# Side-chain changes in a minibinder against a Streptomyces maturation protease

The target was the nickel-type superoxide dismutase maturation protease of an unclassified Streptomyces: MSERGRAQNAPFGVAEVSGPSMYPTLKPGDQLLVHYGAQVRPGDVAVLRHPLQQDLLIVKRLAERRAGGWWVLGDNPGAEGDSRVFGAVPPELLLGRVRGRYRPRAEGQRSALGLVSWALTAVRPVLCSRSVLSKRLRAR

The starting binder was a 72-residue miniprotein: SEEEKERLRRRLFEFAKEKMGEEVAKRVMENLKKRHEARKQGRSVGPPDFESERDAALMLVLLLLYDIIMDN

Predicted starting complex, target first:
């Protein structure tokens, strides 16, 4: 029997990207390593519940802490479904920090060279990035 | 060949068993198999949760290796 008197710690899971908002950092079909309950900082990529549709999970980059929670932005400049539309995300809706991703092979990459290229790049960390945040904030 | 794929899947299971223990490795291999079949149908299957970051990171590697074995 596990220790009942201690807080449940840092569960890890894998989640699938379904939308384009984090392109090119993440693409639809990517499998994300998620550290649930992890501490986060500006520039991290996180999984959250959408504040207006809380059955929906979203992946965004954390821009800054504001009154009411985290201001989050997608990495894709062509996508608009982030805090610019729904405001700051309350901390209780932040589920975890994205640490890495596995990108499945594209259907058009069937050559032997394509296989090698894919295998060498398929697993990558997902890094904290302040430069992406600066560009997105200034472009306002 | 199908026989070679089976040999490689067995080696993958032995690797997973050594790294994450038999119980976790069985759940992972079952999940990889279900995921592969679901993807043929355009569906997804939720992966297992992990107690450690190491096991979760290994899951990403196992996803890659399994997809290599199965030729995507």
């Amino acid at each position: 029997m596990s220790e009942r008197g201690r807080a449940q710690n840092a569960p890890f899971g894998v989640a699938e990207v379904s939308g384009p908002s984090m392109y090119p950092t993440l693409k639809p079909g990517d499998q994300l390593l998620v550290h649930y309950g992890a501490q986060v900082r500006p520039g991290d990529v996180a999984v959250l519940r959408h504040p207006l549709q809380q059955d929906l999970l979203i992946v965004k980059r954390l821009a800054e802490r504001r009154a009411g929670g985290w201001w989050v932005l997608g990495d894709n400049p062509g996508a608009e479904g982030d805090s610019r539309v729904f405001g700051a995300v309350p901390p209780e809706l932040l589920l975890g920090r994205v640490r890495g991703r596995y990108r499945p092979r594209a259907e058009g990459q069937r050559s032997a060279l394509g296989l090698v290229s894919w295998a060498l790049t398929a697993v990558r960390p997902v890094l904290c990035s302040r430069s992406v945040l600066s560009k997105r904030l200034r472009a306002r | 060949s199908e026989e070679e794929k089976e040999r490689l899947r067995r080696r993958l299971f032995e690797f997973a068993k050594e790294k994450m223990g038999e119980e976790v490795a069985k759940r992972v291999m079952e999940n990889l198999k279900k995921r592969h079949e679901a993807r043929k149908q355009g569906r997804s299957v939720g992966p297992p949760d992990f107690e450690s970051e190491r096991d979760a990171a290994l899951m990403l590697v196992l996803l890659l290796l399994y997809d290599i074995i199965m030729d995507n």

The site combined target strands bearing Phe12, Val14, Leu33, Arg99 and Tyr102 with a helix bearing Trp118. A short binder strand paired with the backbone of target Phe12, and the binder's third helix lay across this largely nonpolar surface. All structures and outcomes here are computational predictions, untested by experiment. Each variant was built on the current lead, initially the starting binder, and compared with it.

1. Pro47Trp/Glu51Trp/Ala57Val/Leu64Trp enlarged four binder residues. Pro47 had rested on target Val14, and Leu64 on target Tyr102, Trp118 and Val123, while Glu51 and Ala57 only grazed the target. By the prediction, this was a large loss for binding. No reliable complex emerged. Crowding was plausible, but no single mutation could be blamed.

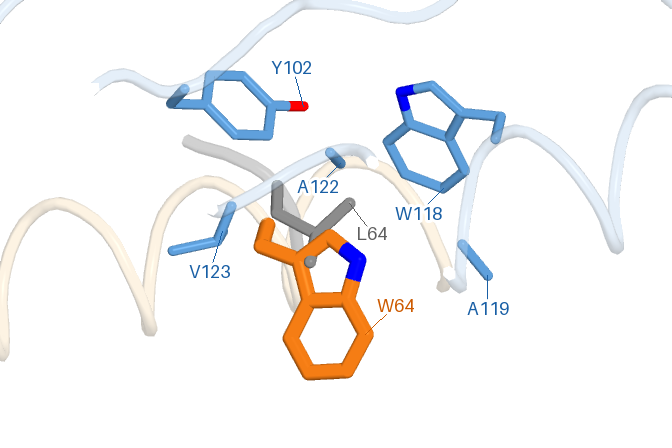
Leu64Trp near target Tyr102, Trp118 and Val123, with the old side chain gray, the new one orange and target residues blue. These views use one predicted model apiece and draw its polar contacts as dashes; the discussion ignores those that don't recur across predictions.

2. Leu64Val shortened the side chain lying against target Tyr102, Trp118 and Val123. The variant's predicted affinity came out far behind the current lead's, with no dependable placement on the target. Valine is shorter than leucine and less suited to a helix, so hydrophobicity alone was apparently insufficient.

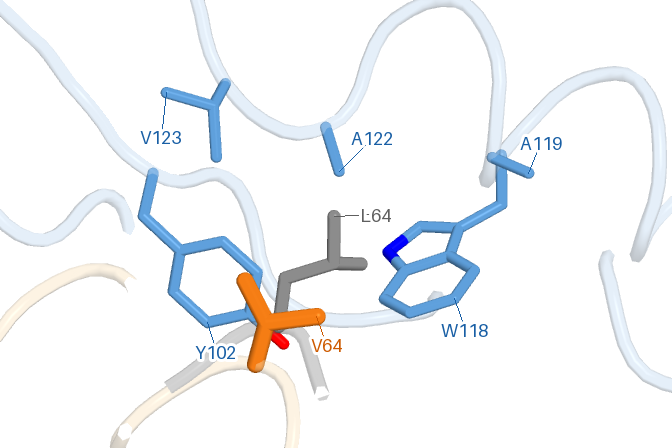
Leu64Val beside target Tyr102, Trp118 and Val123.

3. Glu53Trp replaced a residue that packed against target Phe12 and formed a salt bridge with target Arg99. In the model, it strongly disfavored binding, and the binder's position became uncertain. Losing the charge pair, adding a bulky ring, or both could have been responsible.

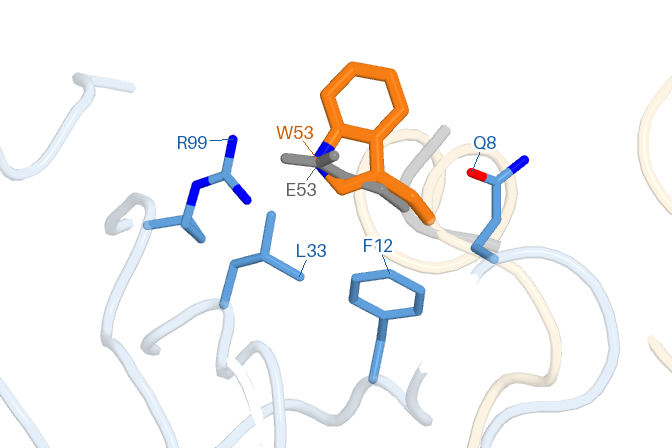
Glu53Trp near target Phe12 and Arg99.

4. Pro47Glu/Asp49Ile/Phe50Leu/Leu60Glu altered the binder's loop, strand and third helix. Pro47 had touched target Val14, Asp49 had brushed target Phe12, and Phe50 had paired with it. Leu60 had sat among target Val14, Leu33, Arg101, Tyr102 and Val123. The binder ended up with much worse predicted binding and no credible docking. Burying a carboxylate at position 60 was a likely cost, though it was not tested alone.

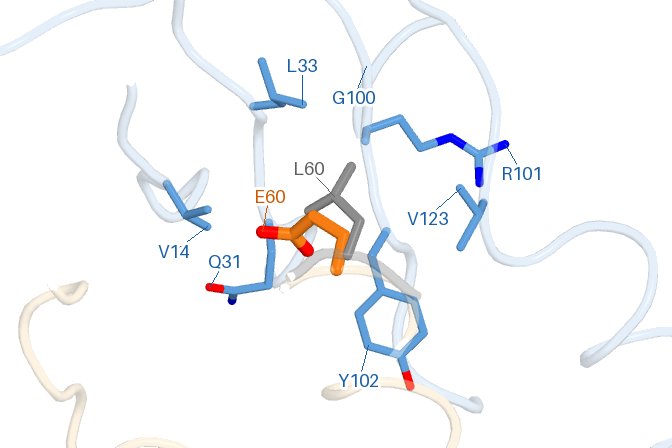
Leu60Glu, superposed on the earlier design's pose, among target Val14, Leu33, Tyr102 and Val123.

5. Pro47Ile exchanged the loop residue resting on target Val14. Introducing it raised predicted binding, and the variant became the current lead. Isoleucine kept that contact, while binder Glu51 reached target Ala10 and binder Ala56 left target Phe12. Removing the proline ring may have let the loop settle better while preserving a nonpolar contact.

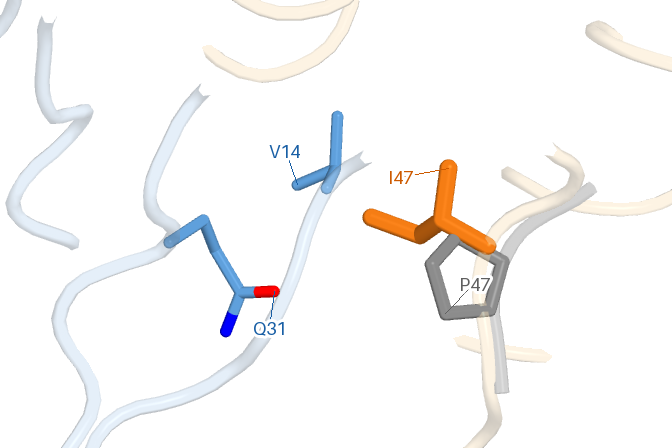
Pro47Ile near target Val14 and Gln31.

6. Glu51Gln neutralized a loop residue lying against target Ala10. The modelled interaction kept about the same strength, and the mutation was not retained. Gln51 still touched Ala10 and added a hydrogen bond to the backbone of target Asn9. Such a bond at the interface's edge may simply have replaced one to water.

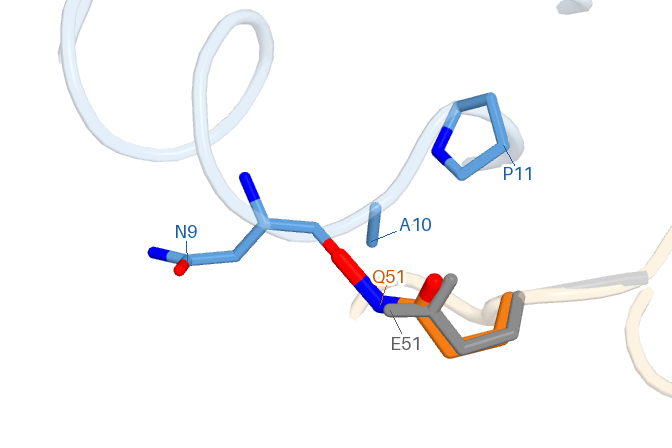
Glu51Gln beside target Asn9, Ala10 and Pro11.

7. Val45Ser put a hydroxyl on a loop residue with no persistent target contact. As computed, this was a large loss for binding. Serine found no steady partner either, and binder Leu60 lost contact with target Leu33. These small differences did not explain the size of the effect.

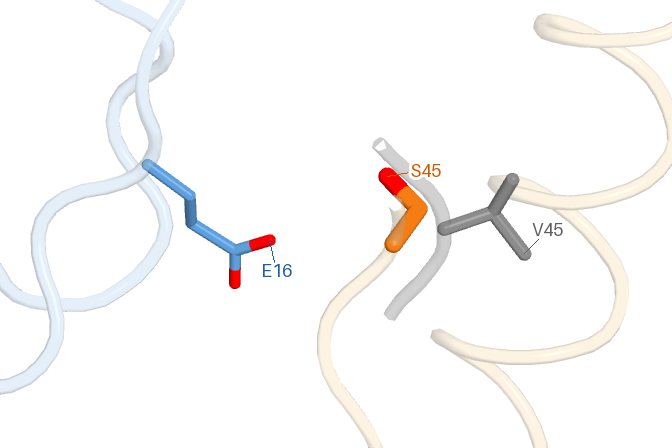
Val45Ser near target Glu16.

8. Arg39Met/Glu53Ser removed two charges. Arg39 had leaned on target Pro104, and Glu53 had engaged target Phe12 and Arg99. Predicted affinity came out behind the current lead's. Met39 lost touch with the target, and Ser53 kept the Phe12 contact without the salt bridge. That missing charge pair was a plausible cause, consistent with Glu53Trp, but Arg39Met could also have contributed.

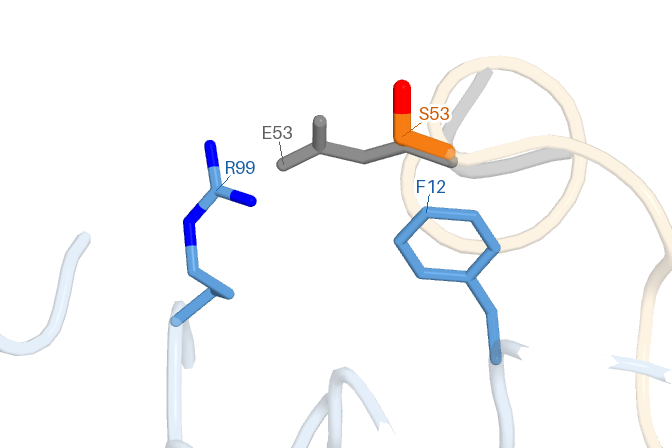
Glu53Ser near target Phe12 and Arg99.

9. Val61Ile lengthened a third-helix residue that had no regular contact with the target. It was essentially binding-neutral in the prediction and was set aside. Ile61 and binder Leu60 both came to touch target Val123, but the added packing was perhaps too peripheral to matter.

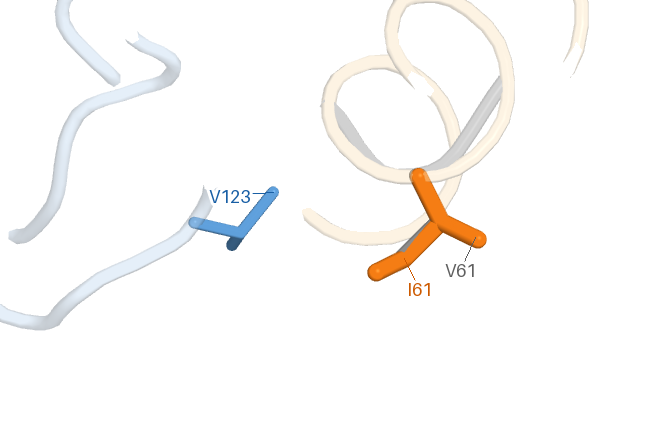
Val61Ile beside target Val123.

10. Arg27Tyr/Val28Ala changed neighbors in the binder's second helix, neither in steady contact with the target. The binder ended up binding better in the model, and this became the current lead. Tyr27 packed against and hydrogen-bonded to target Arg4, while Ala28 made no lasting contact. Binder Ile47 shifted from target Val14 to Ala15, and binder Pro48 formed a backbone hydrogen bond with Val14, although binder Leu64 lost target Val123. Longer strand pairing and the removal of a positive charge near Arg4 may both have helped, but the mutations were not separated.

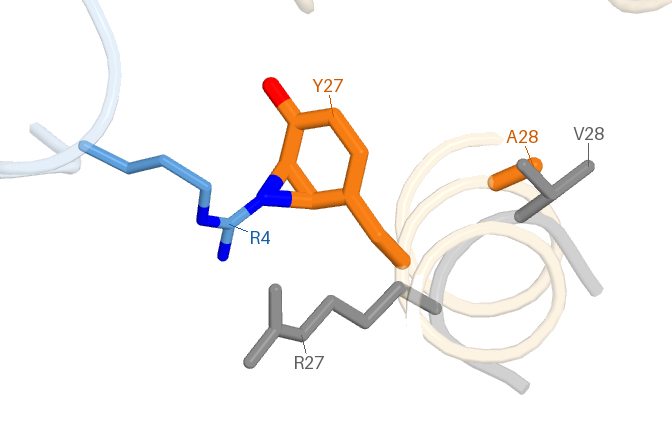
Arg27Tyr/Val28Ala with target Arg4.

11. Ser52Asn/Leu64Ala/Asp67Phe/Asp71Asn mainly altered the third helix. Ser52 had skimmed target Phe12, and Leu64 had packed against target Tyr102 and Trp118. Asp67 had hydrogen-bonded to target Tyr102, and Asp71 had formed salt bridges with target Arg105 and Arg110. Introducing these mutations sharply lowered predicted binding, leaving no trustworthy complex. Shortening Leu64 was a suspect, given Leu64Val, but polar partners were removed too.

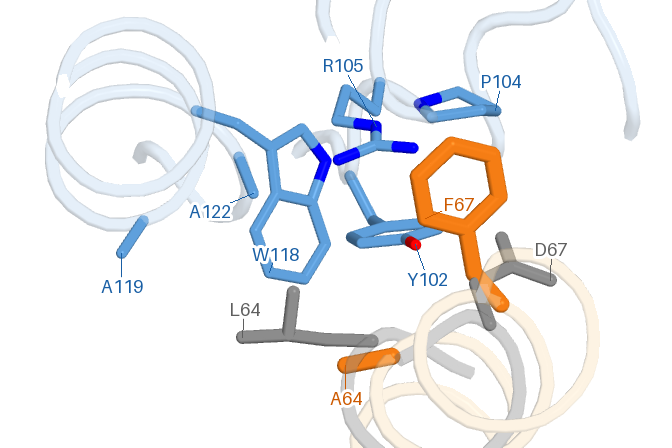
Leu64Ala and Asp67Phe near target Tyr102, Arg105 and Trp118.

12. Phe50Leu/Met59Phe/Leu60Tyr/Ile68Gln reshaped the nonpolar face. Binder Phe50, Met59 and Leu60 had all met target Val14, with Leu60 also reaching target Tyr102 and Val123, and Ile68 had covered target Trp118. The computed interaction lost much of its strength, and the binding geometry was unresolved. Rings at 59 and 60 may have crowded the center, while the other mutations reduced nonpolar surface.

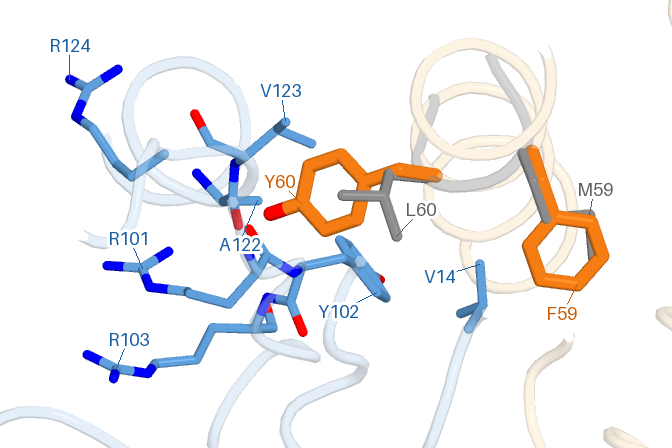
Leu60Tyr and Met59Phe, overlaid on the earlier design's pose, near target Val14, Tyr102 and Val123.

13. Val61Ile was tried on the lead carrying Tyr27 and Ala28, where Val61 still had no stable target contact. By the prediction, it made little difference to binding and was not kept. Isoleucine again reached target Val123, suggesting that an extra contact need not add strength.

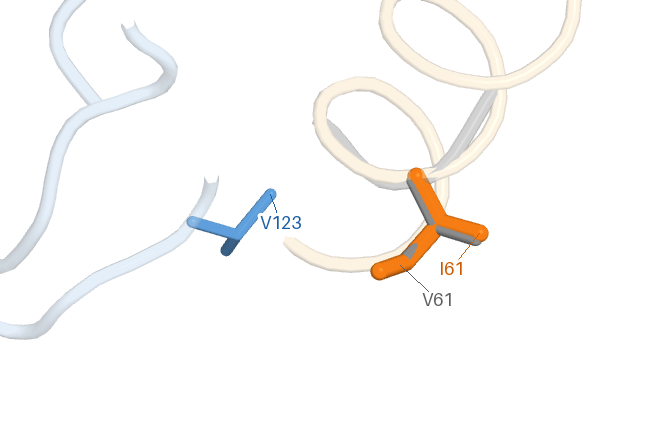
Val61Ile next to target Val123.

14. Leu32Val/Glu37Lys/Val45Ser/Pro48Ala changed three binder residues without steady target contacts, along with Pro48, which packed against target Val14 and paired with its backbone. Predicted affinity came out ahead, making this the current lead. Val32 and Lys37 made no persistent contacts. Ala48 kept the backbone bond, and Ser45 hydrogen-bonded to target Glu16 through both backbone and side chain. Binder Arg35 engaged target Val14 and binder Arg39 regained target Pro104, while binder Asp71 lost its salt bridges. Val45Ser alone had fared badly in an earlier lead, so its effect probably depended on its surroundings. Replacing Pro48 may have freed the loop to reach Glu16, though no mutation could be credited individually.

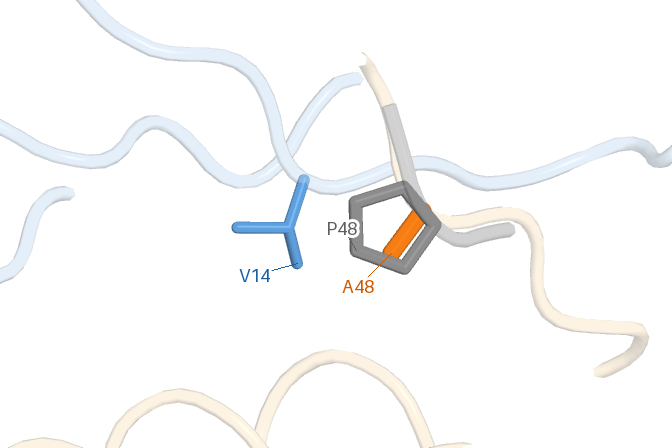
Pro48Ala beside target Val14.

15. Ser44Arg/Ala56Ile enlarged two small residues. Ser44 had just reached target Glu16, and Ala56 had rested on target Leu33. Applied to the current lead, the pair disfavored binding in the model. Arg44 hydrogen-bonded to target Ser18, and Ile56 spread across target Phe12, Gly13, Val14 and Leu33. However, binder Met59 and Leu60 both lost target Val14, suggesting that the larger residue at 56 displaced its neighbors.

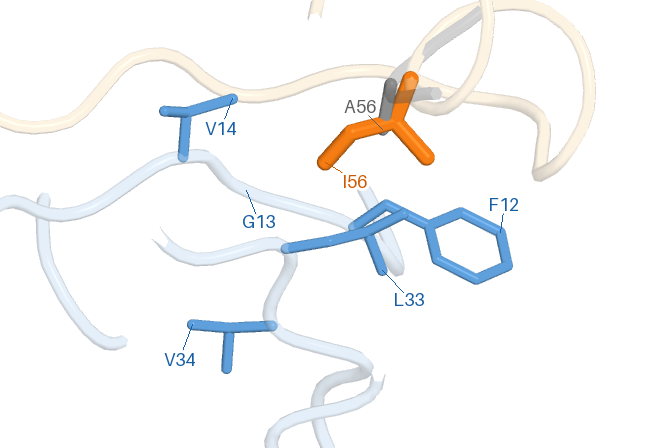
Ala56Ile among target Phe12, Gly13, Val14 and Leu33.

16. Arg39Gln/Leu60Met replaced the arginine on target Pro104 and the leucine amid target Val14, Gln31, Arg101, Tyr102 and Val123. The binder ended up with weaker predicted binding. Gln39 still touched Pro104, Met60 traded target Gln31 and Arg101 for Leu32 and Leu33, and binder Arg35 no longer packed against Val14. Flexible methionine may have fitted less snugly, although the change at 39 could equally have mattered.

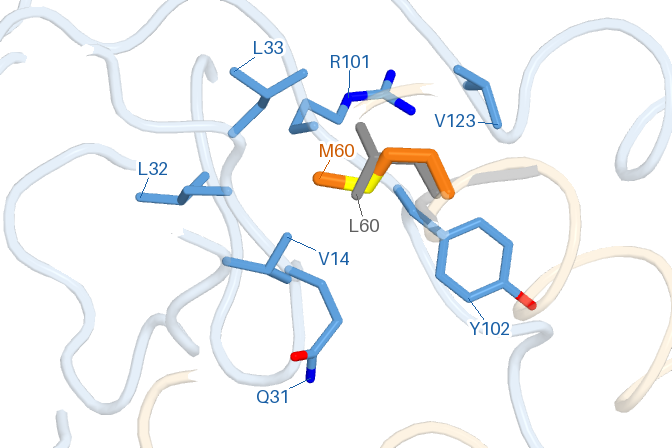
Leu60Met among target Val14, Leu33, Tyr102 and Val123.

17. Arg39Leu/Asn72Arg changed the residues resting on target Pro104 and Leu115, respectively. Introducing them lowered predicted binding. Leu39 kept its contact, whereas Arg72 left Leu115 and only grazed target Arg110. Lost packing or repulsion between like charges might have contributed, as might the removal of Arg39.

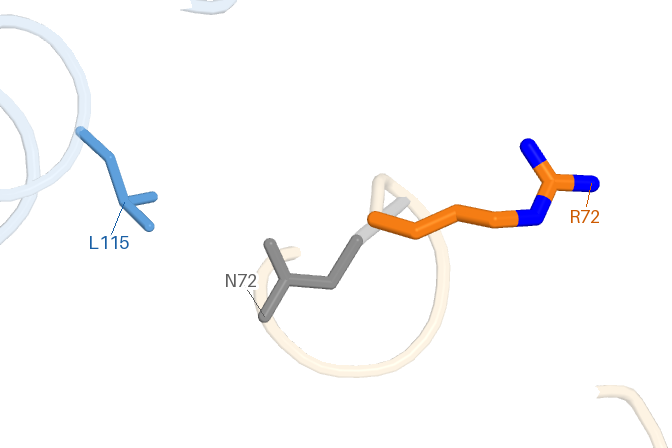
Asn72Arg near target Leu115.

The best design overall was variant 14, carrying Arg27Tyr/Val28Ala/Leu32Val/Glu37Lys/Val45Ser/Pro47Ile/Pro48Ala. Its interface was modelled with confidence, and its predicted binding was far better than the starting binder's: SEEEKERLRRRLFEFAKEKMGEEVAKYAMENVKKRHKARKQGRSSGIADFESERDAALMLVLLLLYDIIMDN

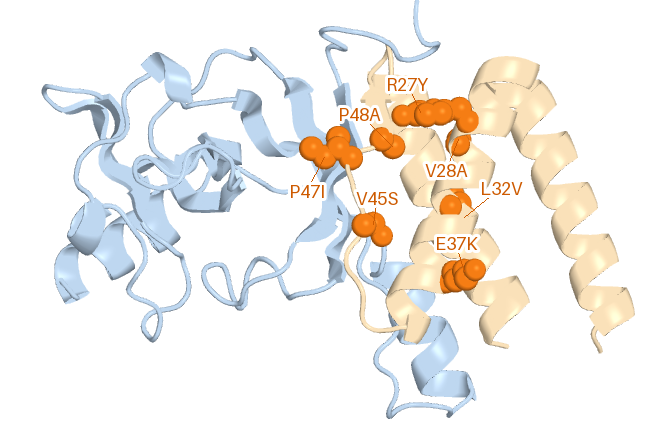
The final complex, with the target pale blue, the binder pale orange and side chains that differ from the start as orange spheres.

For this target, the predictions favored a closely fitted nonpolar helix face. Binder Leu60 and Leu64 covered the patch formed by target Val14, Tyr102, Trp118 and Val123, supported by binder Met59, Leu63 and Ile68, with a small alanine at 56. Beside it, they favored strand pairing from binder Ala48 and Phe50 to target Val14 and Phe12, with isoleucine preferred to proline at 47. Around the rim, the best design paired binder Glu53 with target Arg99, Asp67 with target Tyr102, and Arg35 with target Val14 and Gln31. Binder Ser45 suited target Glu16 only alongside other mutations, and binder Tyr27 and Ala28 were supported only as a pair.

The predictions argued most directly against valine at binder position 64 and tryptophan at 53. Variants that replaced binder Leu60 or Arg39, or enlarged Ala56, also fared worse, though always with other mutations present. Extra contacts at binder positions 51 and 61 brought no clear predicted benefit.